Designing a nanobody against a bacterial STAS domain-containing protein

Target sequence: MPKVEVRISGAPEKEKIQSKLAFSAIVKGDVIIQSRLESDATLNDHLVWLWGMLKNERRFLKTLQAEGARISCHCTTSKREIHLLPNAAEMIHLLGIELIIETKSSS

Starting nanobody sequence: QVQLQESGGGLVQAGGSLRLSCKASGITISGYLSTWYRQAPGKERELVALIKFRKRTPTVDSVKGRFTISRDNVQNTVYLEMNNLKPEDTAVYYCNADEGPDEPDYWGQGTQVTVSS

Here is the predicted structure of the unmutated complex.
């Protein structure tokens, strides 16, 4: 059950960013856009959702990065095998952000 | 001359059902990522359902089990089947066809869905 979100760290004026980005929240100093898809959606489904919500904000995201923000798409999963389909990879590329996959310890 | 034309919206009582249609012309809809968005007055536009080449048709949690997206390749049409409608589902519904991130996408003009209590 992956949890997938975009995290914007290190940006000034977080409240202004939150007001511009739909379905965002400030959590522990970061601006977060969490995928609102159902919990059994795949990583690729979540990435398509985030693309759909952010594709018109690409220039704004680049501006934040030029100002020093770190922007990543963060996936938390316990899955041993991670499938990234070509169209989802292209979406992350065109958003211009990292995809970070955090695997939980399964010992 | 790509056109997406939504239809099937209207006024319905809570608990009722509607089926929205998005008929495409100028493109072959099966080659596109098809999505439905909705925007209620004063709210942000929300992607609520998507269909891809694979069989999965995910929806947002708030409509899970009530809304189903589907596609008819012969009719070149994407559908949104909405059941057990609630006043909170009141919005303008738009279809979108997206060939890929680096290509233009296409939007319909929207169809109003109004759910009365």
């Amino acid at each position: 059950m992956p949890k997938v979100e975009v995290r914007i760290s290190g940006a000034p004026e977080k409240e202004k960013i939150q007001s511009k980005l739909a379905f965002s929240a400030i959590v522990k100093g970061d601006v977060i856009i969490q995928s609102r898809l159902e919990s059994d959606a795949t990583l690729n489904d979540h990435l398509v959702w985030l693309w759909g919500m952010l594709k018109n904000e690409r220039r704004f995201l680049k501006t934040l990065q030029a100002e020093g923000a770190r922007i990543s798409c963060h996936c938390t999963t316990s899955k041993r095998e991670i499938h990234l389909l070509p169209n989802a990879a292209e979406m992350i590329h065109l958003l211009g952000i990292e995809l970070i996959i955090e695997t939980k310890s399964s010992s | 001359q790509v056109q997406l034309q939504e239809s099937g919206g209207g006024l319905v009582q809570a608990g009722g059902s509607l089926r929205l249609s998005c008929k495409a012309s100028g493109i072959t809809i099966s080659g596109y990522l098809s999505t439905w968005y909705r925007q209620a007055p004063g709210k942000e536009r929300e992607l609520v359902a998507l269909i891809k080449f694979r069989k999965r048709t995910p929806t947002v949690d708030s409509v899970k089990g009530r809304f189903t997206i589907s596609r008819d390749n012969v009719q070149n049409t994407v559908y949104l089947e909405m059941n057990n409608l609630k006043p909170e589902d009141t919005a303008v519904y738009y279809c979108n066809a997206d060939e890929g991130p680096d290509e233009p996408d296409y939007w319909g003009q929207g169809t109003q869905v109004t759910v009365s209590s």

The site on the target includes a helical surface bearing D45, V48, W49, W51 and G52, with K55 just beyond it. Loops contribute A22, F23 and the stretch around R36 to D40, and another helical patch presents N87, E90, M91 and L94. Numbering is sequential along each chain and follows no antibody scheme.

All structures and binding effects here are computed, not measured. Each variant is an edit of the current lead, which at first is the starting nanobody.

Problem. Binder D105, in CDR3, forms a salt bridge with target K55. Is predicted binding preserved, improved or reduced following D105A?

Solution. Greatly reduced. The variant has no reliable modelled placement on the target, which suggests that the charge pair helps anchor the binder.

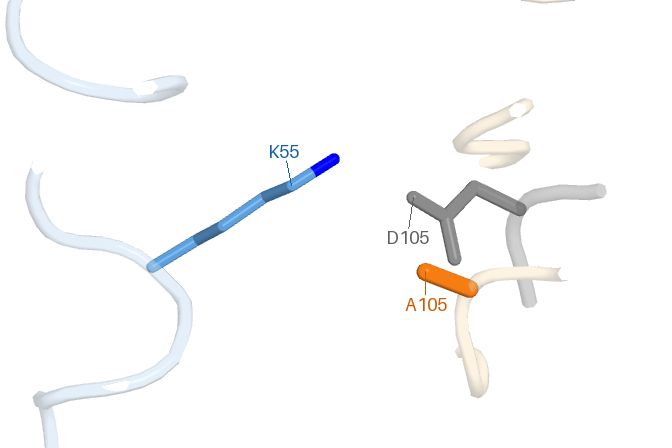
D105A beside target K55, with the old side chain gray, the new one orange and target residues blue. These views use one predicted model apiece and draw its polar contacts as dashes; a bond that most other predictions lack is treated as absent in the text.

Problem. Binder P58, in CDR2, rests against target D45. A colleague expects P58A to bind more poorly than the current lead. Does the prediction agree?

Solution. No, it favors the variant. A58 keeps the D45 contact and adds target L37, perhaps because a smaller, less constrained residue settles more closely. P58A is carried forward.

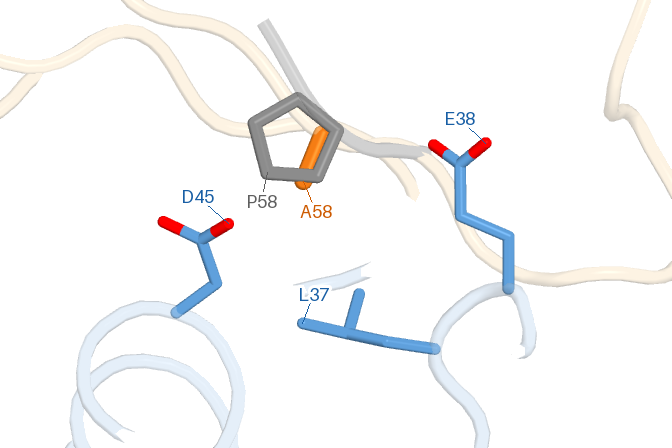
P58A with target L37, E38 and D45.

Problem. Binder E99, in CDR3, has no persistent target contact. Would E99V be expected to bind less well than the current lead?

Solution. Yes, weaker binding is predicted. V99 also stays off the target, but binder P101 loses its contact with target M91, so the effect may pass through the shape of the loop.

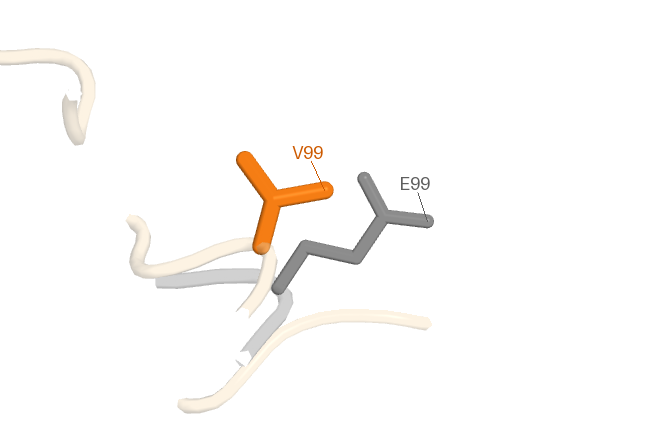
E99V, with no target residue near enough to draw.

Problem. Binder L50, in CDR2, lies against target V48. Does L50D preserve, improve or reduce predicted binding?

Solution. It reduces it sharply. D50 only grazes V48. Despite new contacts from binder K52 and N96, a salt bridge to target R36 and hydrogen bonds to W49 and E38 disappear. Burying a carboxylate against this nonpolar surface is probably costly.

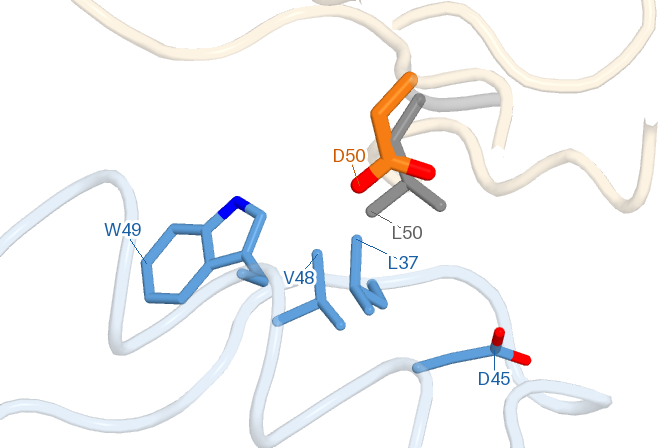
L50D with target L37, D45, V48 and W49.

Problem. Binder L33, in CDR1, also touches target V48. Is it true, as a colleague thinks, that L33S is predicted to bind more poorly than the current lead?

Solution. Yes, modelled binding is weaker. S33 makes no lasting contact, and serine is probably too short and polar to cover V48.

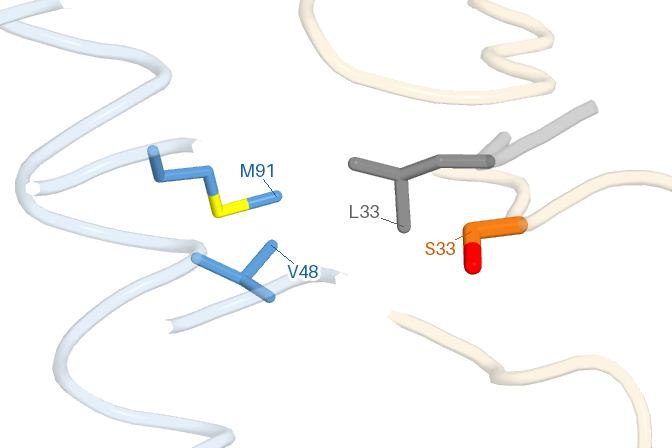
L33S with target V48 and M91.

Problem. Binder D105 pairs with target K55. Would D105Y be expected to bind less well than the current lead?

Solution. Yes, far weaker binding is expected. As with alanine, no dependable bound arrangement emerges. Neither a small nor a large neutral residue replaces aspartate, which points to its charge.

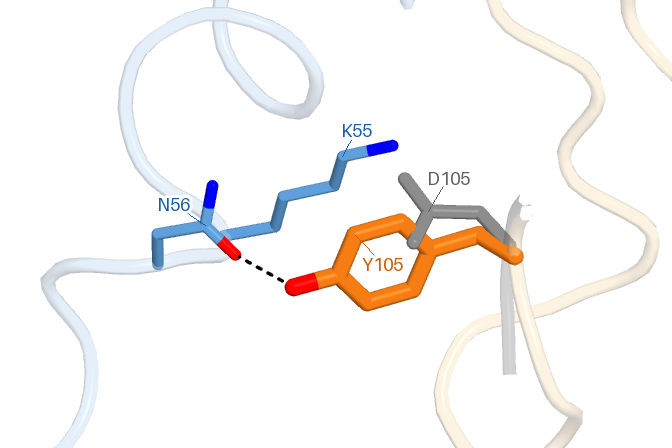
D105Y with target K55 and N56.

Problem. Binder G100, in CDR3, makes no consistent target contact. Is predicted binding preserved, improved or reduced following G100I?

Solution. Improved. I100 nestles against target M91, likely burying nonpolar surface that glycine leaves uncovered. G100I joins P58A in the current lead.

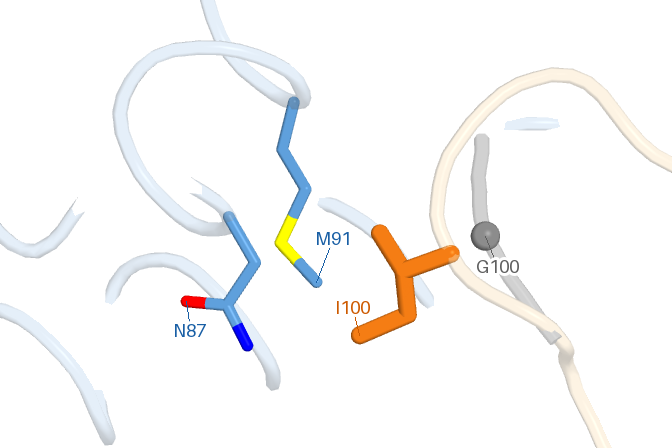
G100I with target N87 and M91.

Problem. Binder L50 now touches both L37 and V48 of the target. A colleague suspects that L50G weakens modelled binding. Is that so?

Solution. Yes, by a wide margin. The variant cannot be placed on the target with confidence. Removing the side chain probably leaves a cavity in the hydrophobic contact and may loosen the binder's backbone.

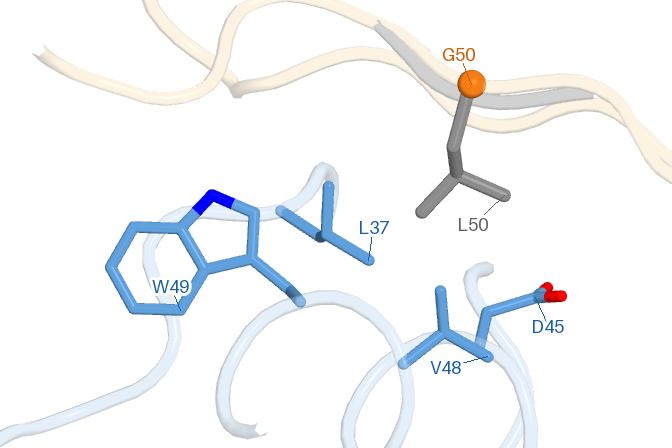
L50G laid onto the earlier design's pose, with target L37, D45, V48 and W49.

Problem. Binder I100 sits against target M91. Would I100N be expected to bind less well than the current lead?

Solution. Yes, weaker binding is predicted. N100 holds no stable contact. Asparagine is not much smaller than isoleucine but is polar, so nonpolar character seems to matter beside methionine.

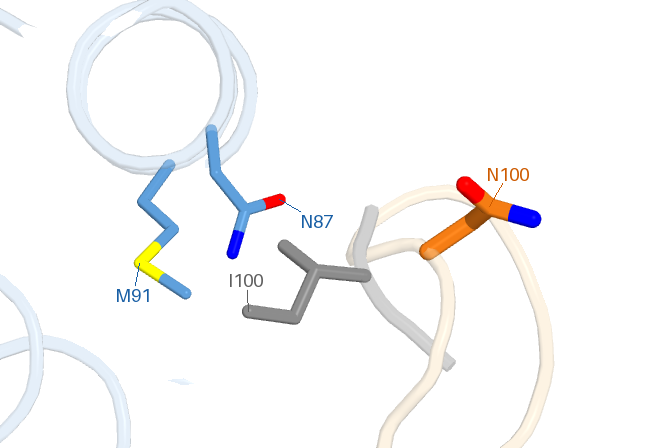
I100N with target N87 and M91.

Problem. Binder A58 touches target L37 and D45. Does A58L preserve, improve or reduce predicted binding?

Solution. It reduces it greatly. L58 keeps both contacts and reaches target W49, but backbone hydrogen bonds to target W49 and E38 are lost, as is the salt bridge to R36. The extra bulk appears to wedge the surfaces apart.

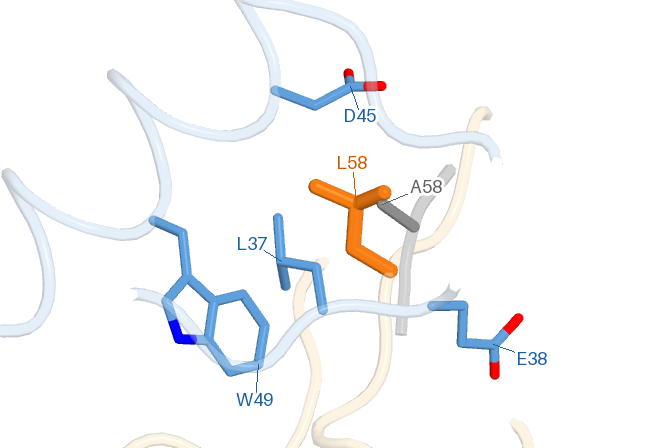
A58L with target L37, E38, D45 and W49.

Problem. Binder A58 meets target L37 and D45 with only a methyl side chain. A colleague thinks A58S is predicted to bind more poorly than the current lead. Is that true?

Solution. Yes, computed binding is much weaker. S58 touches the same residues, so the contacts do not explain the loss. One possibility is a hydroxyl buried without a good hydrogen-bond partner.

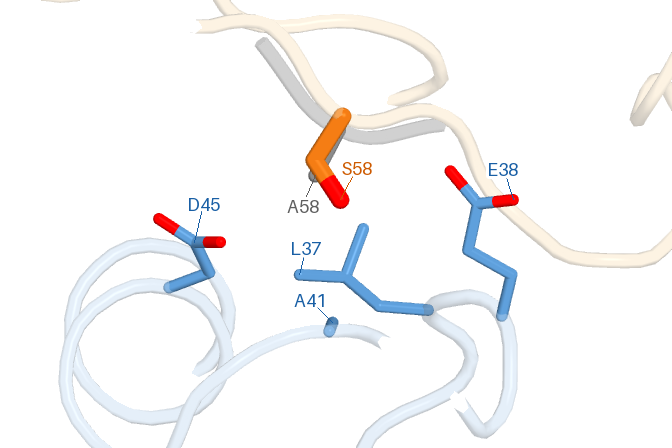
A58S with target L37, E38, A41 and D45.

Problem. Binder L50 covers target L37 and V48. Would L50Y be expected to bind less well than the current lead?

Solution. Yes, much weaker binding is expected. Y50 touches V48 and hydrogen-bonds to target D45, but it leaves L37, and binder K52 loses its salt bridge to D45. Taken with aspartate and glycine, this suggests a need for both the size and the nonpolar character of leucine.

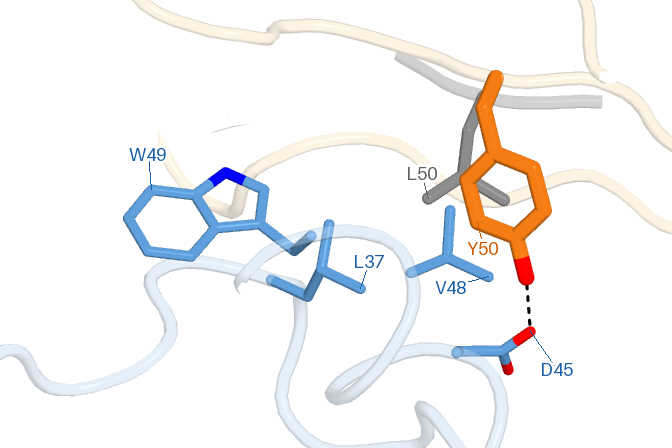
L50Y with target L37, D45, V48 and W49.

Problem. Binder T59, in CDR2, hydrogen-bonds to target E38 through both backbone and side chain. Is predicted binding preserved, improved or reduced following T59N?

Solution. Strongly reduced. N59 retains the backbone bonds but loses the side-chain one. Threonine's hydroxyl probably meets E38 in a geometry that the longer amide cannot match.

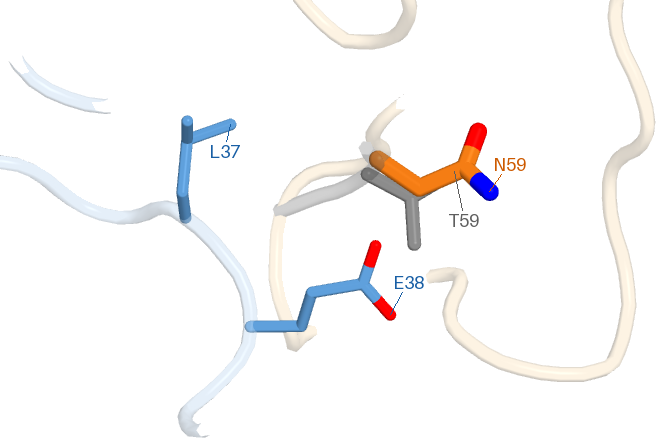
T59N with target L37 and E38.

Problem. Binder G31, in CDR1, has no regular partner on the target. Is it true, as a colleague believes, that G31S is predicted to bind more poorly than the current lead?

Solution. No, predicted binding is comparable. S31 does not engage the target either, which may explain the tolerance. The edit is not kept.

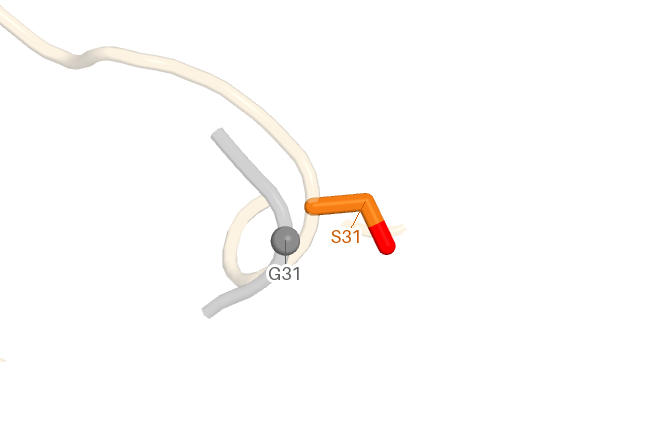
G31S, with no target residue near enough to draw.

Problem. Binder L33 leans on target V48. Would L33D be expected to bind less well than the current lead?

Solution. Yes, weaker binding is predicted. D33 hardly reaches V48, and the salt bridge from binder E46 to target R36 is lost. As with serine, a short polar residue seems a poor partner for valine.

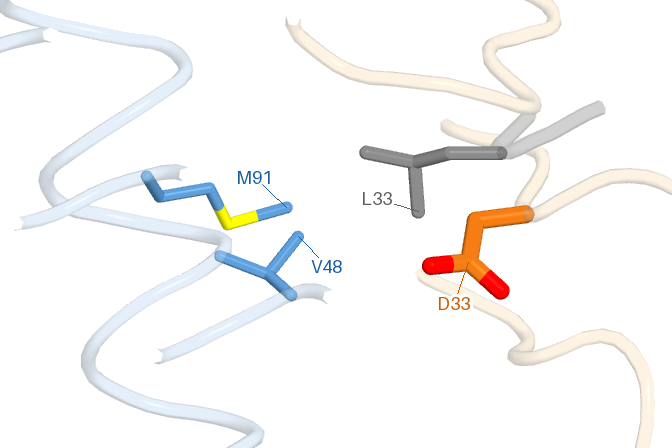
L33D with target V48 and M91.

Problem. Binder P101, in CDR3, now rests on target E90 and L94. Does P101R preserve, improve or reduce predicted binding?

Solution. It improves it. R101 only brushes target R58 and L94, so its own contacts do not explain the gain. Binder F53 gains contact with target N87, and binder D61 with target E38, perhaps reflecting a shift in fit. P101R joins P58A and G100I in the current lead.

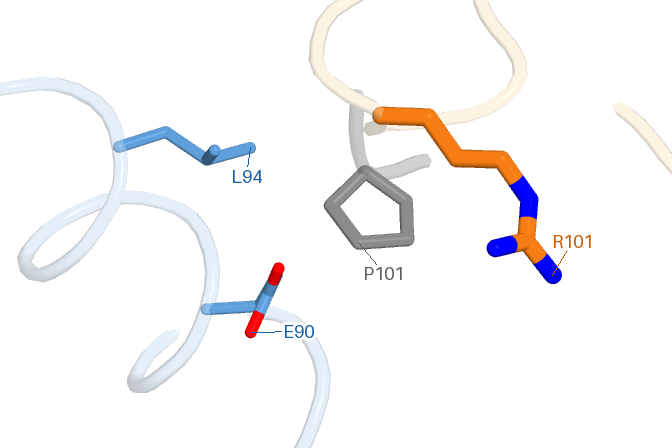
P101R with target E90 and L94.

Problem. Binder D98, in CDR3, hydrogen-bonds to target W51 and lies against target K55, forming a salt bridge. A colleague expects D98M to weaken binding. Is that the prediction?

Solution. Yes, and the predicted loss is large. M98 touches target W51 and G52 but makes neither polar link. Nonpolar contact apparently cannot replace them.

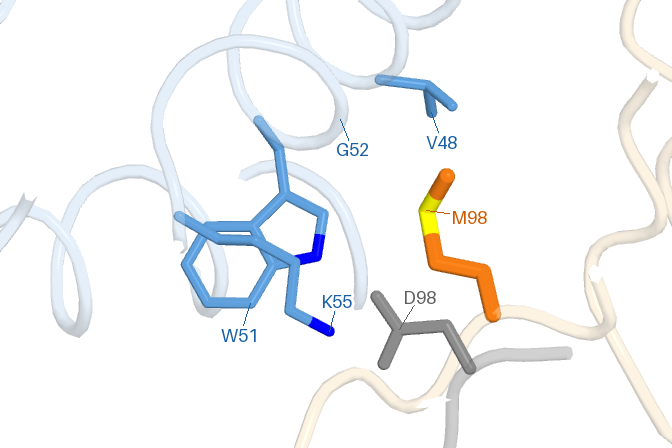
D98M with target V48, W51, G52 and K55.

Problem. Binder E99 still has no persistent target contact. With I100 and R101 now beside it, would E99V be expected to bind less well than the current lead?

Solution. No, comparable binding is expected, and the edit is not kept. V99 stays off the target, while binder I100 gains contact with target E90. The earlier penalty for this edit may have depended on the neighboring loop residues.

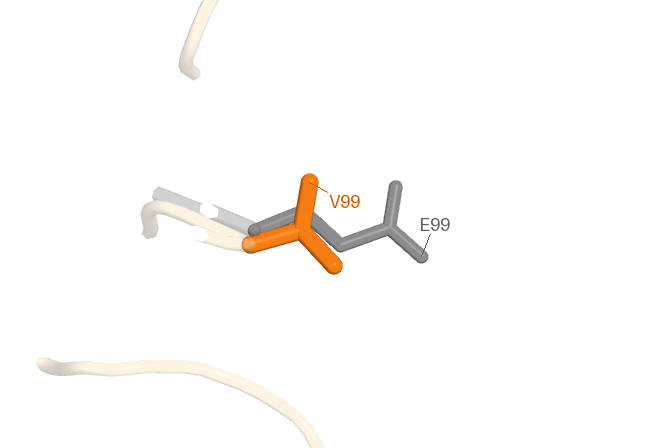
E99V, with no target residue close enough to show.

The best design carries P58A, G100I and P101R. It has a confidently modelled interface and is predicted to bind far better than the starting nanobody.

Final sequence: QVQLQESGGGLVQAGGSLRLSCKASGITISGYLSTWYRQAPGKERELVALIKFRKRTATVDSVKGRFTISRDNVQNTVYLEMNNLKPEDTAVYYCNADEIRDEPDYWGQGTQVTVSS

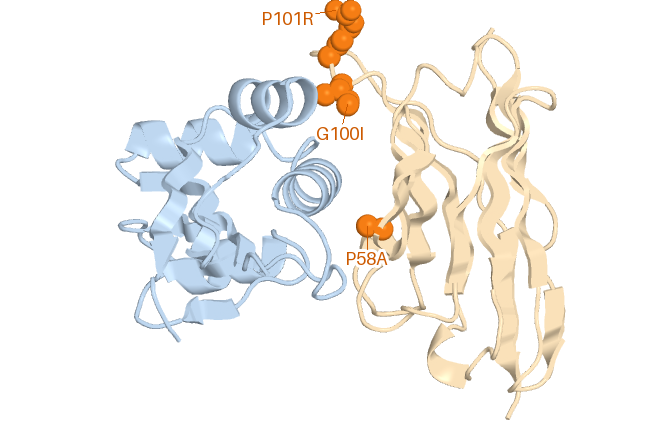
The final complex, with the target pale blue, the binder pale orange and side chains that differ from the start as orange spheres.

The predictions favor a closely fitted nonpolar center over target L37 and V48, with leucine at binder positions 33 and 50 and alanine at 58. Around it they favor specific polar partners: aspartates at binder 98 and 105 for target K55, and threonine at 59 for target E38. A hydrophobic residue such as isoleucine at binder 100 extends the interface to target M91, and arginine is preferred to proline at 101 for reasons that remain unclear. The binder's framework also contacts target F23, R36 and W49, though no variant tests those positions.

The predictions argue against neutralizing either aspartate, losing the hydroxyl at 59, putting polar residues at 33, 50, 58 or 100, emptying position 50, or adding bulk at 50 or 58. An added contact seems to help this interface only when the surrounding hydrogen bonds and salt bridges survive it.